# A nanobody against a DUF1311 protein

The surface this nanobody covers is made of two helical stretches and a short C-terminal tail, with a mixture of charged, polar and nonpolar side chains. It belongs to a DUF1311 domain-containing protein from Phyllobacterium salinisoli, and the sequence shown may be just one domain. Every structure and binding outcome here is computed, and none comes from an experiment.

Target: MMRNATVAGLLFLGVMPALAETNNFDCNNALTQAEMDSCASQAYEAADAELNKVYKQVVAAMQAKDKAGPQANGDSGSALEALRQAQRAWISYRDRQCELAGLEARGGTMEPMLVSSCLARLTRSRTKQLKQILLSSER

Starting nanobody: QVQLQESGGGLVQPGGSLRLSCAASGSISSIDRVGWYRQPPGKQREWVATILSEGDTAYADSVKGRFAISRDNAKNTVYLQMNDLKPEDTAVYYCNALTSKGLSWGQGTQVTVSS

Predicted complex (target, then binder):
Amino acid sequence: MMRNATVAGLLFLGVMPALAETNNFDCNNALTQAEMDSCASQAYEAADAELNKVYKQVVAAMQAKDKAGPQANGDSGSALEALRQAQRAWISYRDRQCELAGLEARGGTMEPMLVSSCLARLTRSRTKQLKQILLSSER
Amino acid sequence: QVQLQESGGGLVQPGGSLRLSCAASGSISSIDRVGWYRQPPGKQREWVATILSEGDTAYADSVKGRFAISRDNAKNTVYLQMNDLKPEDTAVYYCNALTSKGLSWGQGTQVTVSS
């Protein structure tokens, strides 16, 4: 399983998903804490969808690289495996880092917003890193 | 597998321009990445430019500002506009396409820049 981020991928820990379903409100002007939590969650969902799309493209690129390049017998230097390992490590880092970000409001109604905002920010940054891999030549 | 055919190569004087085409069988909207590469005489193939399905581009330092990669989804074609050509741009130019099924290469088109 390349992406075994069940714990990290489940951003909804409780009742919020059913009640936080999209009202068409302007997230630039969210007023209540519930609105701000929902907007942060939506930002993370969008960032995660973009990451997953780019990650699939990089998987295809790494598979092509493994088929074309000289490799050690037994394929111990697989580009695809290196990508998978890096992604697993990054997911673990992201989750721990965003738990730390949420500690500023531990137990408060802002905690979900801080966690989700951190997740969105780190996920966008990771997507940029993956795009650079995809844009690079096979040099 | 996607099939690719390059065209537009030829003989041109230094300072001149050419536009290469990479025509794909099937829809290029399903192609994740198209790259242009070149092989100068007696040298290894080198990367030139890349375009992603969303339009992001990247260029080798040796061609930045002179070459532009673009795509036309209606014609299923990716272009390489080459301006201010120099003798060192002489090479066989190849495109490739990355899809979920792997990487496919075209046959190549010769570009010769000479007085």

Residues are numbered sequentially along each chain, with no antibody numbering scheme. On the target, one helical stretch runs from E50 to A64 and the other from K131 to S137, followed by the tail residues E138 and R139. Each mutant carries one mutation in the binder and is compared with the current lead, which at first is the starting nanobody.

## The charged residues of CDR2

Binder D56 forms a salt bridge with target K131. Would you keep or drop a mutation of D to G at position 56?

Result: Drop it; predicted binding suffers. The mutant has no reliably modelled position on the target. Glycine removes the lysine's charge partner and makes the backbone more flexible, and either effect could be responsible.

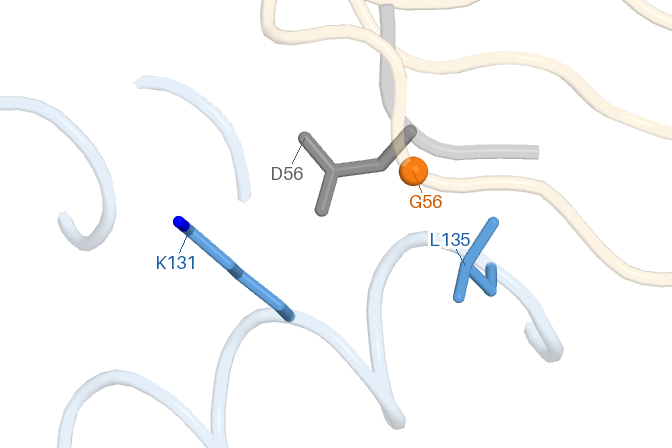
D to G at position 56 near target K131 and L135, with the old side chain gray, the new one orange and target residues blue. Each close-up shows one of several predicted models, with close polar atoms joined by dashes; some don't hold up in repeat predictions, and the text doesn't count them.

Binder E54 lies against target K53 and forms a salt bridge with it, while also sitting near the like charge of target E50. If E to Q at position 54 is adopted, is it worth keeping?

Result: Yes, predicted binding improves, and this mutant becomes the current lead. Q54 hydrogen-bonds to target Q57 and rests against K131, which binder L52 and D56 now press against too. The neutral amide gives up a salt bridge but probably benefits from escaping the repulsion of E50 while still forming a hydrogen bond.

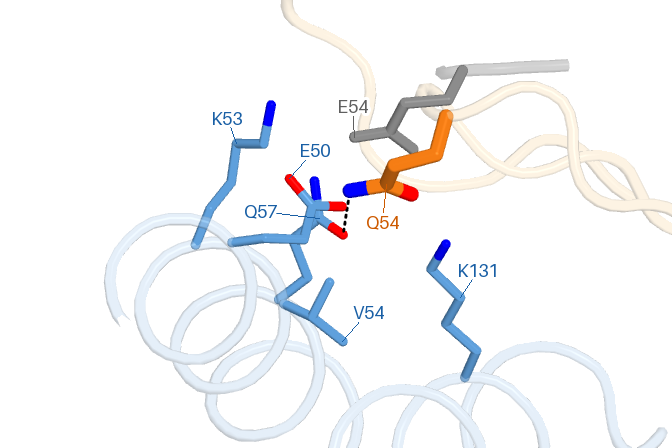
E to Q at position 54, with target E50, K53, V54, Q57 and K131.

## CDR1 and the two helices

In the current lead, binder R33 hydrogen-bonds to the backbone of target L134. With R to Y at position 33, does the binder hold the target more firmly?

Result: No, the predicted hold is far weaker, and no dependable arrangement of the complex emerges. Arginine is long, flexible and well suited to donating a hydrogen bond to a backbone carbonyl. A stiff, uncharged ring probably cannot reproduce that geometry.

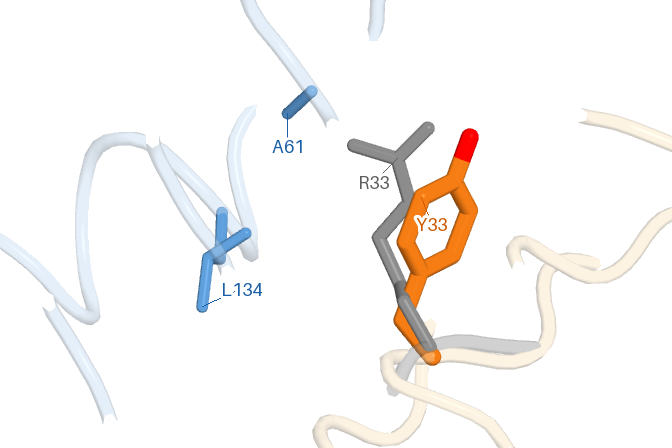
R to Y at position 33, superimposed on the earlier design's pose, with target A61 and L134.

Binder D32 lies against target Q57 and hydrogen-bonds to it. Would you keep or drop D to E at position 32?

Result: Drop it; computed binding suffers badly. E32 keeps both kinds of contact with Q57, so the contacts do not explain the loss. Even a substitution that preserves charge and partners can be costly.

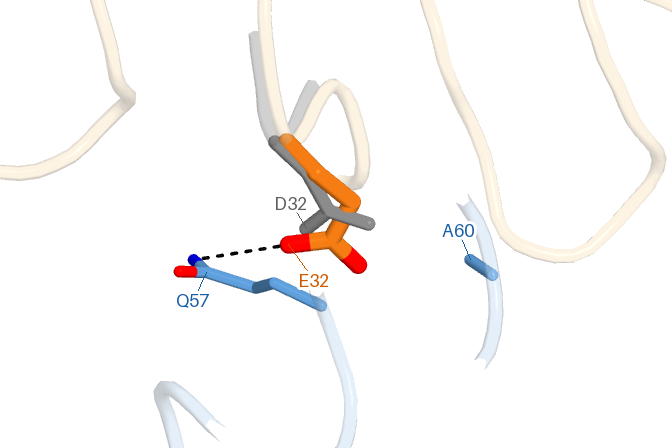
D to E at position 32, with target Q57 and A60.

## Around the rim and center of the site

Binder T99, in CDR3, only grazes target A60. Is T to V at position 99 worth adopting?

Result: No, predicted binding declines. Valine swaps a hydroxyl for a methyl group in a side chain of similar shape, and it grazes A60 just as threonine does. The contacts offer no explanation, though the hydroxyl might help to shape the binder's own loop.

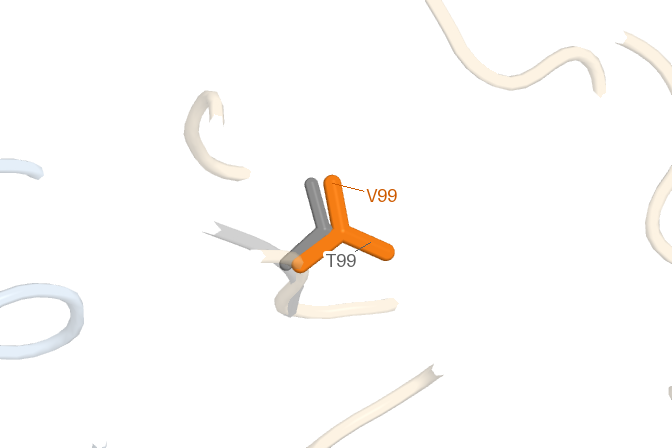
T to V at position 99, with no target residue close enough to be drawn.

Binder L52, in CDR2, nestles against target K131, L134 and L135. Does L to Y at position 52 give a firmer hold?

Result: No, the expected hold is much weaker, and the mutant cannot be placed on the target with confidence. Leucine suits a patch made of two leucines and the hydrocarbon stem of a lysine. Tyrosine is longer, flatter and polar at its tip, and probably does not fit there.

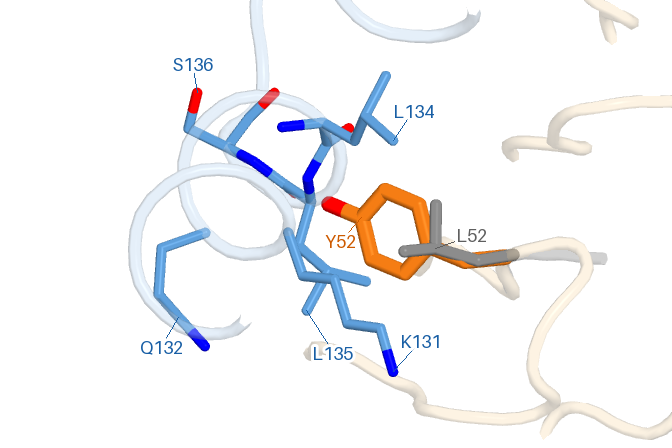
L to Y at position 52, superimposed on the earlier design's pose, with target K131, Q132, L134, L135 and S136.

Binder T57, also in CDR2, makes only glancing contact with target L135. Would you keep or drop T to I at position 57?

Result: Keep it; predicted binding improves, and the current lead now carries Q54 and I57. Isoleucine still only brushes L135, so no new contact accounts for the gain. A more hydrophobic side chain may help the binder's own packing, but that is conjecture.

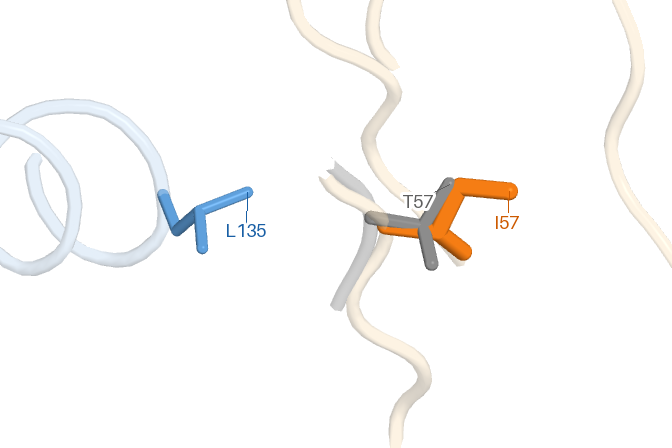
T to I at position 57, with target L135.

## CDR3 at the alanine patch

Binder L98 rests on target A60 and A61. If L to I at position 98 is adopted, is it worth keeping?

Result: No, predicted binding declines sharply, leaving no trustworthy model of the complex. Isoleucine has the same size as leucine but branches closer to the backbone. That suggests that shape matters against these small alanines, and hydrophobicity alone is not enough.

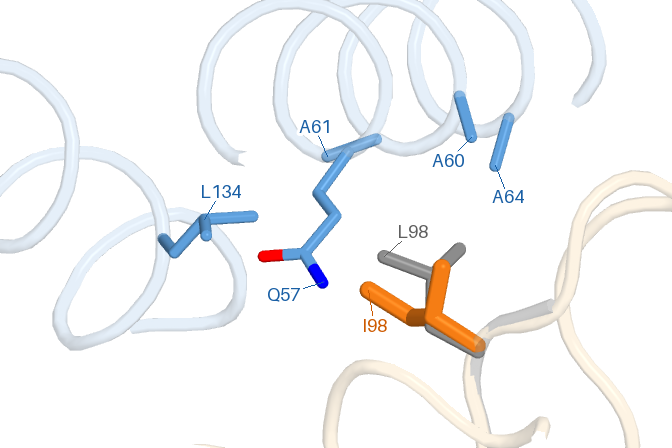
L to I at position 98, superimposed on the earlier design's pose, with target Q57, A60, A61, A64 and L134.

At the same contact with A60 and A61, does L to F at position 98 make the binder hold more firmly?

Result: No, the modelled hold is far weaker, and the binder's placement is again uncertain. Phenylalanine branches where leucine does but carries a larger, rigid ring. Together, the two mutants suggest a close fit that tolerates neither earlier branching nor added bulk.

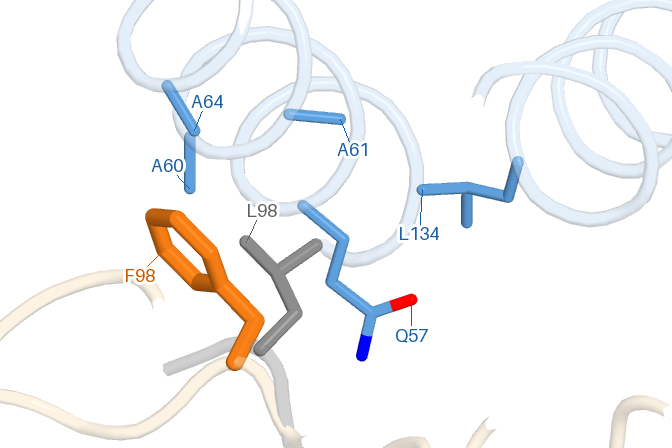
L to F at position 98, superimposed on the earlier design's pose, with target Q57, A60, A61, A64 and L134.

## CDR2 along the helices

Binder A58 sits against target L135. Would you keep or drop A to V at position 58?

Result: Drop it; predicted binding suffers greatly, and no convincing bound arrangement is found. Valine would seem a good partner for a leucine, but its two extra methyl groups probably need more room than this contact allows.

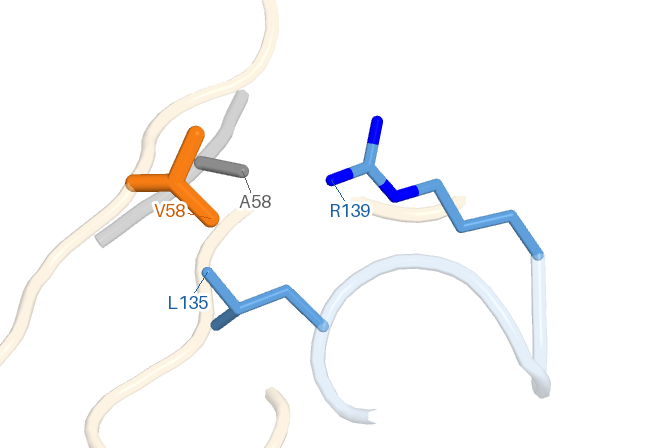
A to V at position 58, with target L135 and R139.

Binder T50 also leans on target L135. Is T to Q at position 50 worth adopting?

Result: No, computed binding falls steeply, and the mutant has no well-defined position on the target. Glutamine replaces a compact side chain with a longer one ending in a polar amide, which may be hard to accommodate beside the leucine.

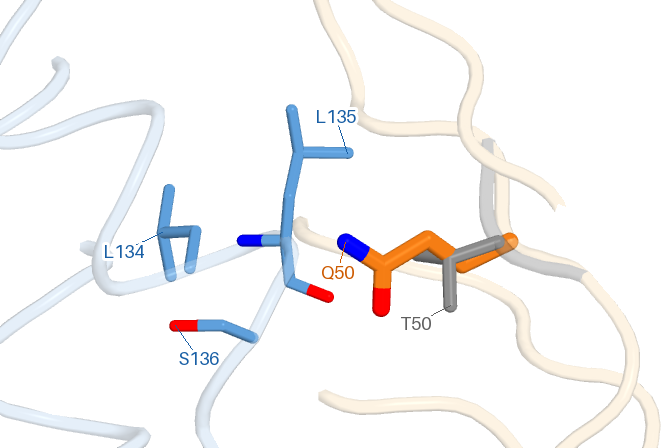
T to Q at position 50, superimposed on the earlier design's pose, with target L134, L135 and S136.

Binder Q54 hydrogen-bonds to target Q57 and rests against K131. With Q to H at position 54, is the hold any firmer?

Result: No, it is predicted to be far weaker, with no reliable model of the complex. Histidine also lacks glutamate's negative charge, so removing that charge is evidently not sufficient. Glutamine's reach and flexible amide probably matter as well.

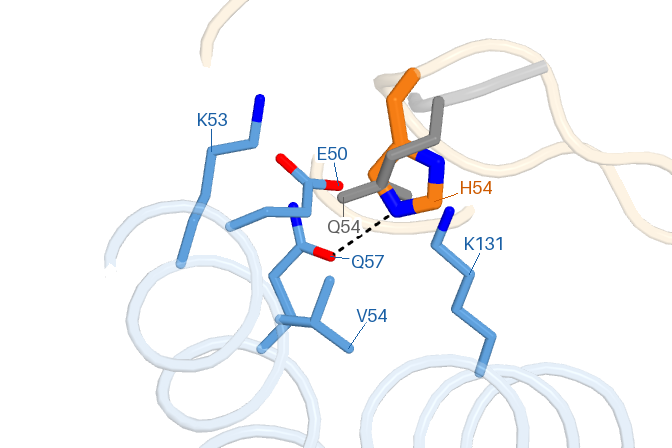
Q to H at position 54, with target E50, K53, V54, Q57 and K131.

## Around L134, L135 and Q57 of the target

Binder R33 still makes its hydrogen bond to the backbone of target L134. Would you keep or drop R to E at position 33?

Result: Drop it; predicted binding suffers severely, and the binder cannot be placed with any assurance. A charged glutamate cannot donate that hydrogen bond, and it may be repelled by target E138. As with tyrosine, the likely problem is the loss of arginine's long, positive donor group.

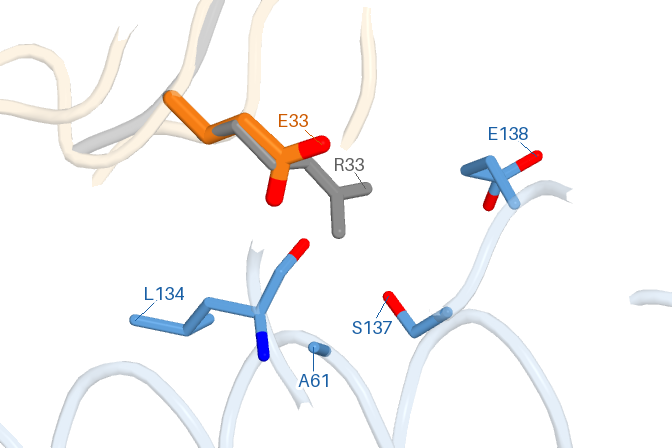
R to E at position 33, superimposed on the earlier design's pose, with target A61, L134, S137 and E138.

Binder A58 meets target L135 with a single methyl group. If A to T at position 58 is adopted, is it worth keeping?

Result: No, expected binding drops sharply, and the modelled placement is unreliable. Threonine is polar and valine is not, yet both are branched and larger than alanine. Crowding is therefore the simplest inference.

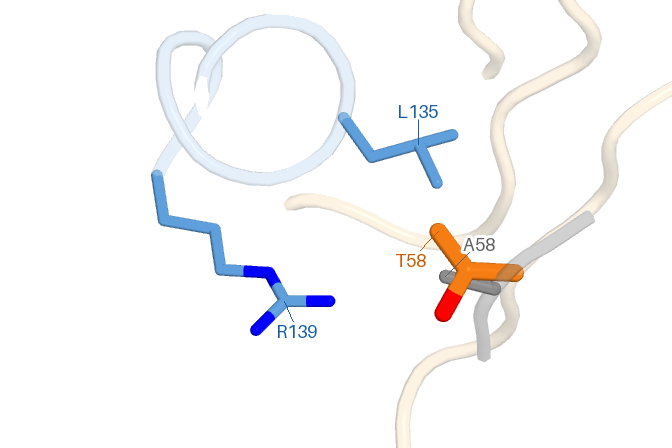
A to T at position 58, with target L135 and R139.

Binder D32 touches target Q57 and hydrogen-bonds to it. Does D to F at position 32 make the binder hold more firmly?

Result: Yes, the predicted hold is firmer, and this mutant becomes the current lead. F32 gives up the hydrogen bond but lies across both Q57 and A60. Elsewhere, binder R33 gains packing against target L134 and E138, and framework Y37 gains a hydrogen bond to E138. Since the longer acid fares poorly here, the benefit probably comes from a nonpolar face covering the helix, rather than from reach alone.

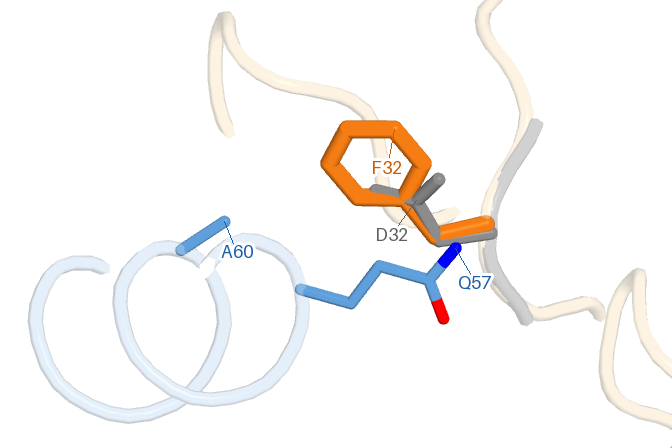
D to F at position 32, with target Q57 and A60.

## What this surface asks of a binder

The best design overall carries E to Q at position 54, T to I at position 57 and D to F at position 32. Its predicted binding is far better than that of the starting nanobody, although the modelled interface is only moderately certain.

Final nanobody: QVQLQESGGGLVQPGGSLRLSCAASGSISSIFRVGWYRQPPGKQREWVATILSQGDIAYADSVKGRFAISRDNAKNTVYLQMNDLKPEDTAVYYCNALTSKGLSWGQGTQVTVSS

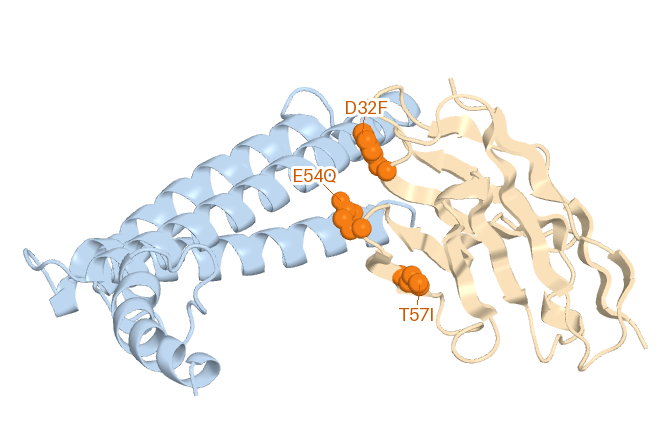
The whole final complex, with the target pale blue, the binder pale orange and the side chains that differ from the start as orange spheres.

Around target L134 and L135, the predictions favor closely fitted binder side chains: leucine at 52, compact threonine at 50 and small alanine at 58. They also favor arginine at 33, which in the final model hydrogen-bonds to the L134 backbone and S137 and forms a salt bridge with E138. Binder Y37 and W47 contact the target's tail too, but neither is tested by mutation.

Along the other helix, the predictions favor phenylalanine at binder position 32 over target Q57 and A60, and leucine at 98 over A60 and A61. Glutamine at 54 and aspartate at 56 serve target K131, with the glutamine also bonding to Q57. At the rim, isoleucine at binder position 57 and threonine at 99 are preferred for reasons the contacts do not reveal.

The predictions argue against enlarging binder positions 50, 52 and 58, reshaping the leucine at 98, or giving up the charged residues at 33 and 56. They also disfavor acids at 32 and 54, and histidine at 54.